# Minibinder variants against a phage T4 protein

The binder covers a mostly helical surface, flanked by strand and loop residues, on the uncharacterized 17.1 kDa protein from the Gp30-rIII intergenic region of Enterobacteria phage T4.

Target: MSELEIRSNFRWPSCALSNFAQWPFVMDGIQFGGLEGFLQGCKVKNVEQQRRIFGLSGLAAQQAGRSYARAQDRGTLFWLGVPFSRYSPAWKELYTNAYFEAAIQNKGFRDALQASKGKVLKHSIASGLTKDDTILTEAEFIDVLNLLRDSL

Starting 70-residue minibinder: NEQERFRRKIRKATRELGELIAEFGEASAKGLTREETSKYVFGIRTYISDIRFFKVLLQEQIEADEAAAA

Folding the sequences together gives this model.
Amino acid sequence: MSELEIRSNFRWPSCALSNFAQWPFVMDGIQFGGLEGFLQGCKVKNVEQQRRIFGLSGLAAQQAGRSYARAQDRGTLFWLGVPFSRYSPAWKELYTNAYFEAAIQNKGFRDALQASKGKVLKHSIASGLTKDDTILTEAEFIDVLNLLRDSL
Amino acid sequence: NEQERFRRKIRKATRELGELIAEFGEASAKGLTREETSKYVFGIRTYISDIRFFKVLLQEQIEADEAAAA
């Protein structure tokens, strides 16, 4: 079975499956610029700054989130000012919902998922990172994409 | 046909959601840890999201089939 390496600078559909892809969505009344904005924003305690970062996508989101992550415990995430554990089932519920909303609201994301069928999804740049190192591991990312893809 | 495939997926997911809700109710009556409760809630929300997703796909297929028939 062939592999599909997911990276933002690779050819379609790989780039379209990356968290950097600009698939805007609304969840819980909040506007997100894409999945990277969602992920990076969840690191941010200050509600005003969190909402701003949620609205970003791609590199802008990553850079904004990187600035805030340096000042905070990596095991603690925030939702509208309320702290919760990165290791909790609540995190899995939250990010799974975000990926579903991105797919529900963006045909381009669904098309890329469809085009990826029959291939083993990989995101090797995150390989070797543990839950202590990142808020979303390769395994977590691939598992949610497979969940979406299996629904198609 | 493709419309019927999605309708079957909706029916299956709806049935399985109902079964999971019933199972959650029974387990809750016996007492659940926070972690056990979260697993049930996660599963239920996943089924709800699946059903919404299949409905979007069904509607797209209906529109595609209508366009092809015109």
């Amino acid at each position: 079975m062939s592999e599909l390496e997911i990276r933002s600078n690779f050819r379609w559909p790989s780039c379209a499956l990356s968290n950097f892809a600009q698939w805007p969505f609304v969840m819980d009344g909040i506007q997100f610029g894409g999945l990277e904005g969602f992920l990076q924003g969840c690191k941010v305690k200050n509600v005003e700054q969190q909402r701003r970062i949620f609205g970003l996508s791609g590199l802008a989101a990553q850079q904004a989130g990187r600035s805030y992550a340096r000042a905070q415990d990596r095991g603690t995430l925030f939702w509208l000012g309320v702290p919760f554990s990165r290791y909790s089932p609540a995190w899995k519920e939250l990010y799974t919902n975000a990926y579903f909303e991105a797919a529900i609201q963006n045909k381009g994301f669904r098309d890329a998922l469809q085009a990826s069928k029959g291939k083993v999804l990989k995101h090797s740049i995150a390989s070797g990172l543990t839950k202590d190192d990142t808020i979303l591991t390769e395994a977590e990312f691939i598992d949610v994409l497979n969940l979406l893809r299996d629904s198609l | 046909n493709e419309q019927e495939r999605f309708r079957r997926k909706i029916r299956k997911a709806t049935r399985e959601l109902g079964e999971l809700i019933a199972e959650f109710g029974e387990a809750s009556a016996k007492g659940l840890t926070r972690e056990e409760t979260s697993k049930y809630v996660f599963g239920i929300r996943t089924y709800i999201s699946d059903i919404r997703f299949f409905k979007v796909l069904l509607q797209e297929q209906i529109e595609a089939d209508e366009a092809a028939a015109a």

All structures and outcomes here are computed, with nothing measured in a lab. Each candidate is built from and compared with the template, the best design so far. Edited positions lie in the binder's second helix unless noted, and residues not marked as the target's are the binder's.

1. The starting design has no reliable modelled placement, so its contacts are unknown. What follows from changing serine 49 to methionine and aspartate 50 to tyrosine? Result: Predicted affinity rises sharply, making this the template. Both new side chains meet target Phe100, and Met49 also meets target Asn97. Covering the aromatic ring or removing a nearby negative charge may help.

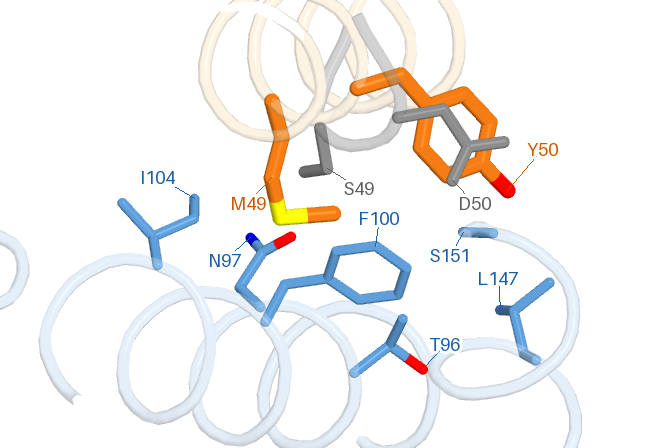
Serine 49 to methionine and aspartate 50 to tyrosine, with old side chains gray, new ones orange and target residues, including Asn97 and Phe100, blue. In every panel, a dashed line is a polar contact in that particular model; a bond that most other predictions lack is treated as absent in the text.

2. Met49 touches target Asn97 and Phe100, and Tyr50 shares the latter. What about returning methionine 49 to serine and changing tyrosine 50 to lysine? Result: A large rise in predicted affinity gives a new template. Ser49 hydrogen-bonds to target Asn97 and Glu101, while Lys50 lies against target Phe100. Only position 50 now differs from the start, so replacing aspartate accounts for the net gain, perhaps because this surface already carries acidic groups.

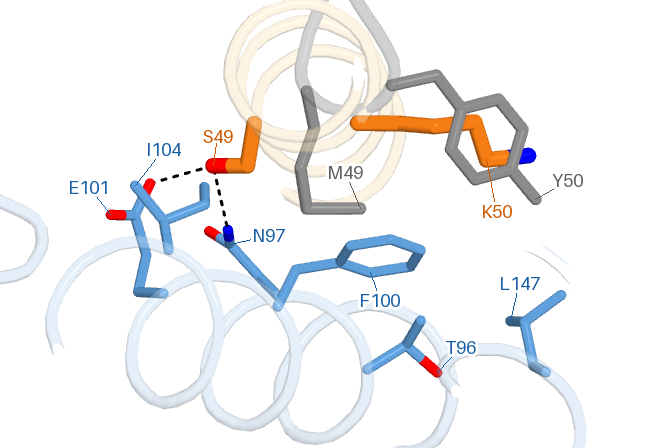
Methionine 49 to serine and tyrosine 50 to lysine, near target Asn97, Phe100 and Glu101.

3. Gly43 grazes target Glu93, and Phe54 rests on target Ser151. How do glycine 43 to alanine and phenylalanine 54 to leucine fare? Result: Predicted affinity falls, and the template stays. Both positions keep their contacts, but Glu35 loses target Phe84 and Ser85, and Lys39 loses target Pro89, suggesting that the binder shifts.

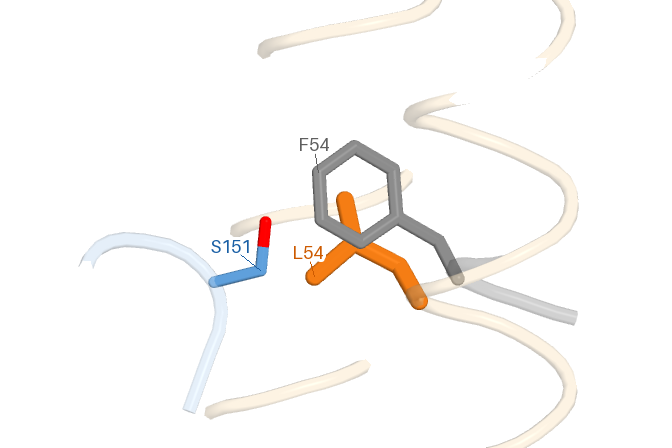
Phenylalanine 54 to leucine, beside target Ser151.

4. Arg34 leans on target Val82, while Gly43 skims target Glu93. What comes of arginine 34 to glutamine with glycine 43 to alanine? Result: Predicted affinity holds about level, and neither edit is kept. Gln34 retains target Val82, and Ala43 settles against target Glu93. This apparent tolerance of alanine points to Leu54 as the likelier problem in candidate 3.

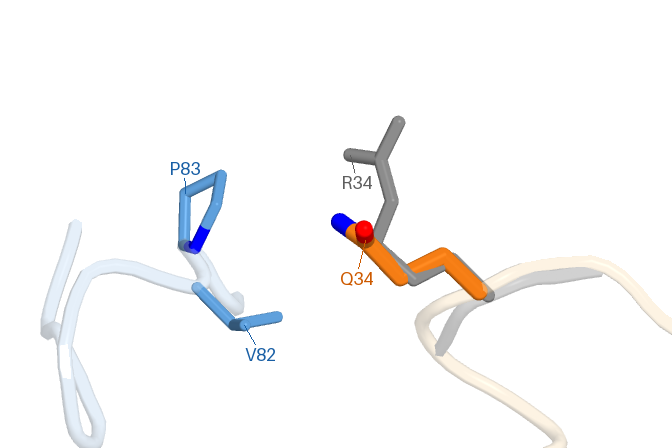
Arginine 34 to glutamine, near target Val82 and Pro83.

5. Lys39 touches target Pro89 and Ala90; Thr46 meets target Thr96 and Asn97 and hydrogen-bonds to the backbone of target Glu93. What do lysine 39 to leucine and threonine 46 to lysine do? Result: Predicted affinity rises, and both edits enter the template. Leu39 keeps the same nonpolar partners. Lys46 stretches across target Glu93, Thr96, Asn97 and Phe100, forming a salt bridge with the glutamate. Its reach and charge plausibly help, though this pair does not separate the edits.

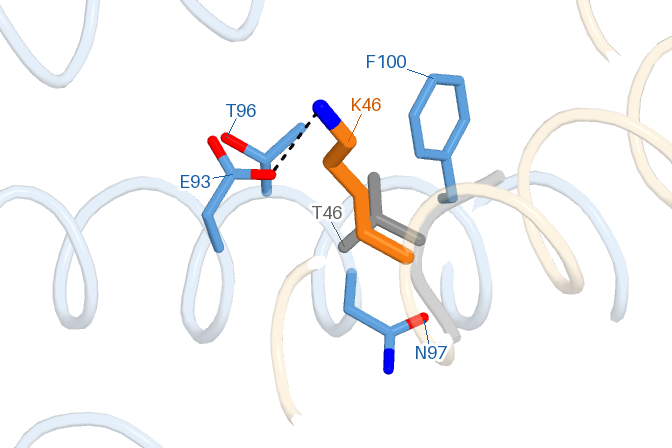
Threonine 46 to lysine, among target Glu93, Thr96, Asn97 and Phe100.

6. Arg5, in the first helix, hydrogen-bonds to the backbone of target Leu152, and Arg45 forms a salt bridge with target Asp28. What is the effect of arginine 5 to methionine and arginine 45 to lysine? Result: Predicted affinity hardly moves, so the template stands. Met5 has no lasting contact, while Lys45 preserves the bridge. The lost hydrogen bond seems dispensable.

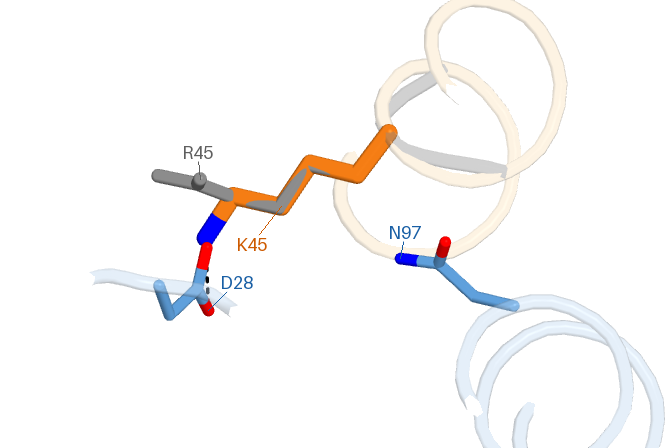
Arginine 45 to lysine, near target Asp28 and Asn97.

7. Glu35 touches target Phe84 and hydrogen-bonds to target Ser88 and the target's Ser85 backbone; Lys50 contacts target Phe100. What happens with glutamate 35 to valine and lysine 50 to isoleucine? Result: The template remains, as predicted affinity is about the same. Val35 only brushes target Ser88, and Ile50 keeps target Phe100. New contacts from Phe53 and Phe54 to target Leu152 and Ser151, respectively, may offset the lost bonds.

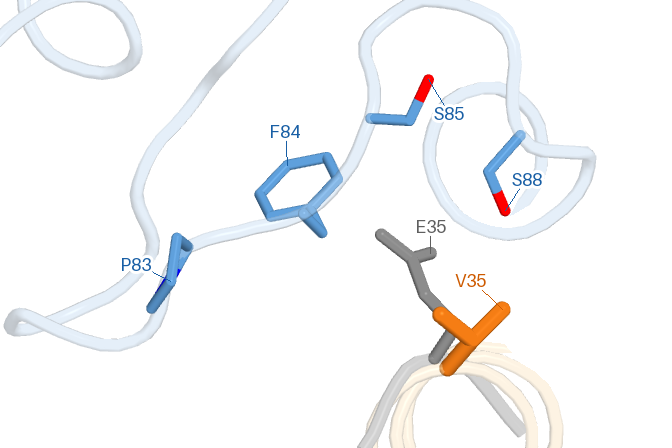
Glutamate 35 to valine, beside target Phe84, Ser85 and Ser88.

8. Phe42 sits among target Trp79, Phe84, Ala90, Glu93 and Leu94, while Lys46 spans target Glu93, Thr96, Asn97 and Phe100. How do phenylalanine 42 to asparagine and lysine 46 to isoleucine fare? Result: Predicted affinity falls steeply, and both are dropped. Each new residue touches only target Glu93. Losing both the ring's hydrophobic packing and the lysine's salt bridge is the likely cause, in unknown shares.

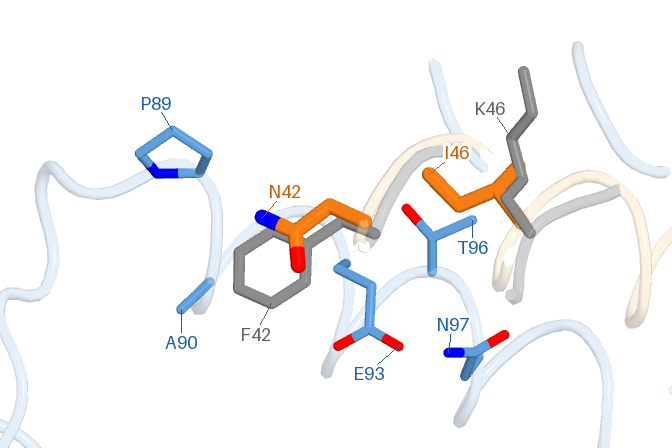
Phenylalanine 42 to asparagine and lysine 46 to isoleucine near target Ala90, Glu93 and Asn97, with the old binder overlaid on the new pose.

9. Leu39 covers target Pro89 and Ala90, and Lys50 meets target Phe100. What about leucine 39 to threonine with lysine 50 to leucine? Result: Predicted affinity is essentially unchanged, and neither is adopted. Both keep their partners, and Thr39 adds a hydrogen bond to the backbone of target Ala90. Position 50 apparently needs no positive charge.

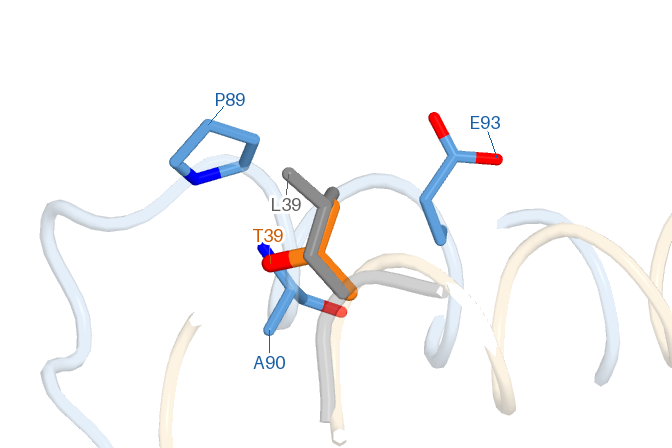
Leucine 39 to threonine, near target Pro89, Ala90 and Glu93.

10. Arg45 pairs with target Asp28, and Leu57 rests on target Ser151 and Leu152. What follows from arginine 45 to asparagine and leucine 57 to tyrosine? Result: With predicted affinity roughly level, the template stays. Asn45 loses the salt bridge, and Tyr57 lies against target Arg110 and Leu152. Either the bridge matters little or the new packing compensates.

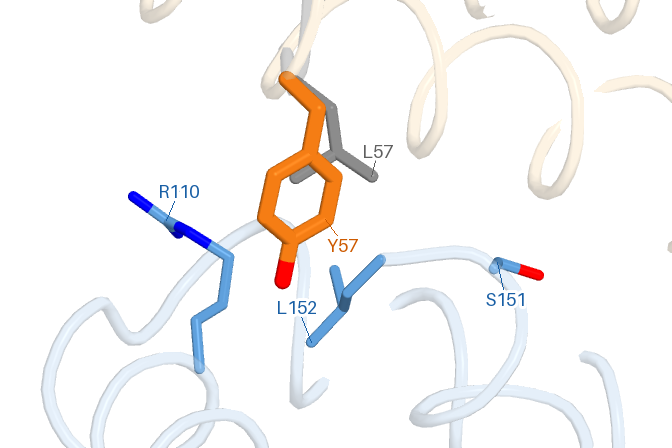
Leucine 57 to tyrosine, beside target Arg110, Ser151 and Leu152.

11. Phe6, in the first helix, grazes target Ser151 and Leu152, as Ser38 does target Val82 and Ala90. What do phenylalanine 6 to tyrosine and serine 38 to leucine do? Result: Little changes in predicted affinity, and neither is kept. Tyr6 remains peripheral, while Leu38 fits against target Val82 and Phe84. The contacts do not explain why this brings no gain.

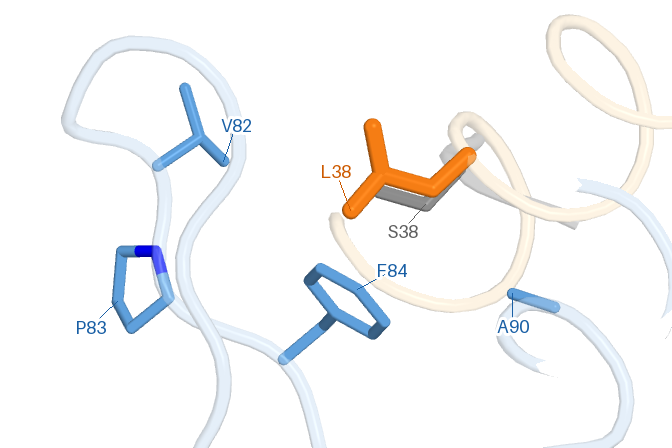
Serine 38 to leucine, near target Val82, Phe84 and Ala90.

12. Glu35 engages target Phe84, Ser85 and Ser88, and Phe54 now just skims target Ser151. What comes of glutamate 35 to leucine and phenylalanine 54 to threonine? Result: A fall in predicted affinity leaves the template in place. Leu35 loses the hydrogen bonds, Thr54 still skims its partner, and Phe42 parts from target Phe84. Since Val35 is tolerated and candidate 3 also falls, losing the ring at 54 may contribute, though its sparse contacts do not show why.

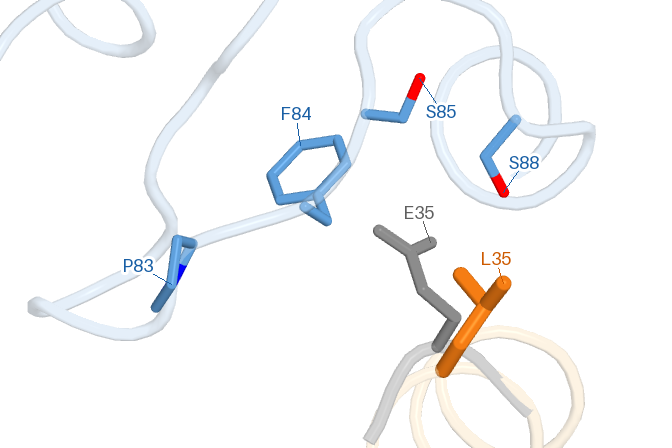
Glutamate 35 to leucine, beside target Phe84, Ser85 and Ser88.

13. Leu39 touches target Pro89 and Ala90; Arg52 forms a salt bridge with target Glu101 and leans on target Ile104. How do leucine 39 to threonine and arginine 52 to lysine fare? Result: Predicted affinity stays much the same, as does the choice of template. Thr39 again bonds to the backbone of target Ala90. Lys52 keeps both interactions, probably because it too is long and positive.

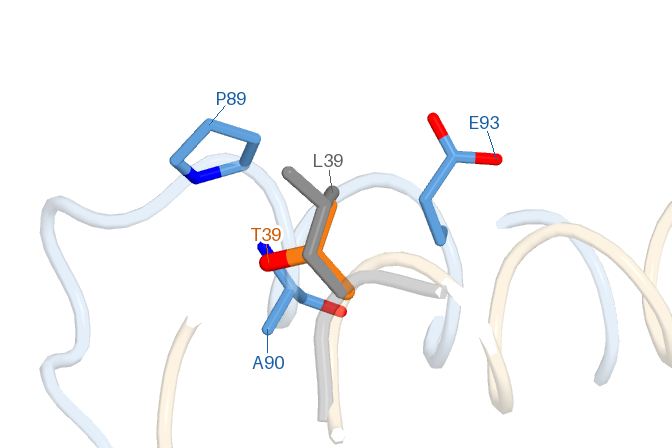
Leucine 39 to threonine, with target Pro89, Ala90 and Glu93.

14. Lys46 bridges to target Glu93 and reaches target Thr96, Asn97 and Phe100, the last shared with Lys50. What happens with lysine 46 to threonine and lysine 50 to leucine? Result: Predicted affinity falls, so both are discarded. Thr46 hydrogen-bonds to target Glu93 and touches target Thr96, while Leu50 keeps target Phe100. Because candidate 9 tolerates Leu50, the lost charge and reach at 46 are the likelier cause.

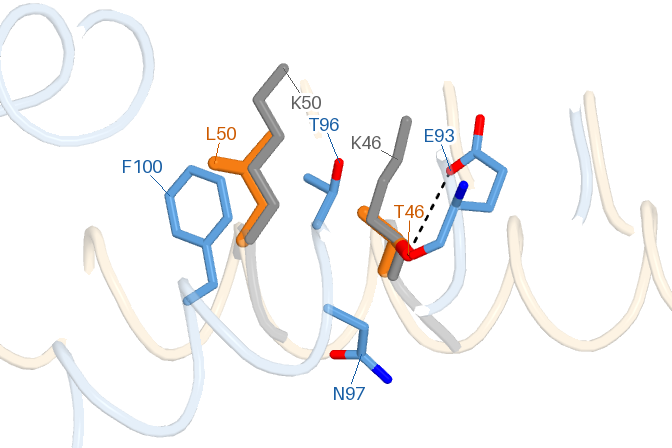
Lysine 46 to threonine and lysine 50 to leucine, near target Glu93, Thr96, Asn97 and Phe100.

15. Glu35 contacts target Phe84, Ser85 and Ser88, and Phe42 contacts target Trp79, Phe84, Ala90, Glu93 and Leu94. What about glutamate 35 to phenylalanine with phenylalanine 42 to tyrosine? Result: The template stands, because predicted affinity falls. Phe35 trades its predecessor's contacts for target Pro89, and Tyr42 loses target Phe84 and Glu93. A hydroxyl may suit this largely hydrophobic site poorly, but either edit could be responsible.

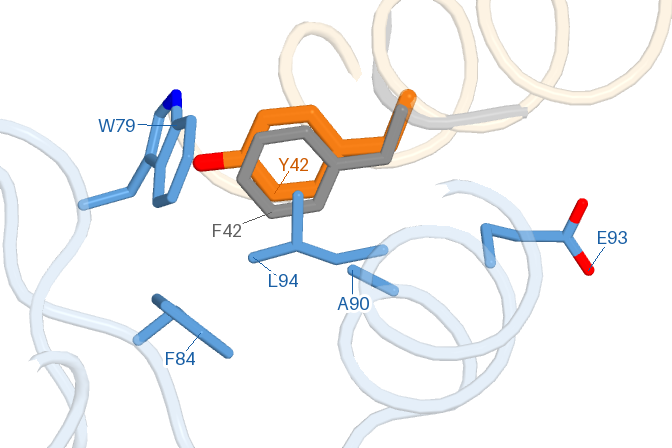
Phenylalanine 42 to tyrosine, among target Trp79, Phe84, Ala90, Glu93 and Leu94.

16. Arg34 lies on target Val82 and Pro83, and Glu60 forms a salt bridge with target Arg110. What follows from arginine 34 to phenylalanine and glutamate 60 to tyrosine? Result: Predicted affinity falls slightly, and neither is kept. Neither ring finds a stable partner, suggesting that the lost contacts together contribute modestly.

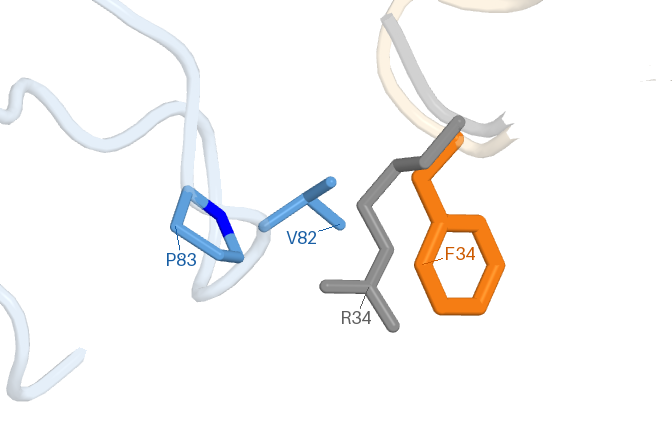
Arginine 34 to phenylalanine, near target Val82 and Pro83.

The best design overall is candidate 5, with predicted affinity far above the start and a confidently modelled interface. It carries lysine 39 to leucine, threonine 46 to lysine and aspartate 50 to lysine.

Final sequence: NEQERFRRKIRKATRELGELIAEFGEASAKGLTREETSLYVFGIRKYISKIRFFKVLLQEQIEADEAAAA

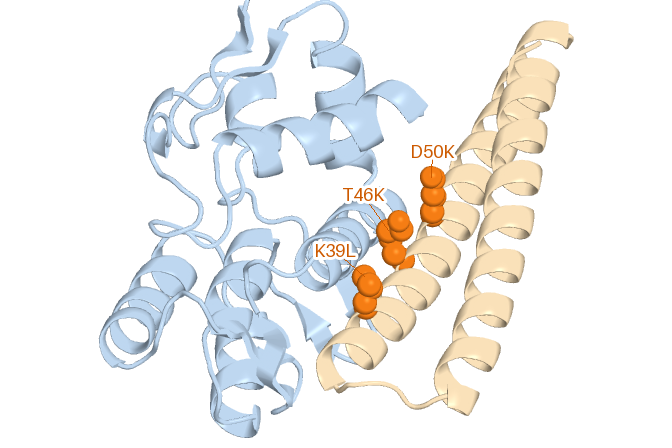
The final complex, with the target pale blue, the binder pale orange and side chains that differ from the start as orange spheres.

For this target, the predictions favor a helix that covers two hydrophobic patches: Phe42 against target Trp79, Phe84 and Leu94, and Phe53, never edited, against target Phe100, Ala103, Ile104 and Leu148. Between them, they favor a long positive side chain at 46 for target Glu93, and lysine, leucine or isoleucine at 50 for target Phe100, alongside a hydrogen-bonding Ser49. Position 39 accepts leucine or threonine, and either arginine or lysine at 52 pairs with target Glu101.

The predictions argue most clearly against aspartate at 50. With less certainty, since the edits come in pairs, they also discourage replacing Phe42 or Phe54, shortening Lys46, and placing aromatic rings at 34 and 60.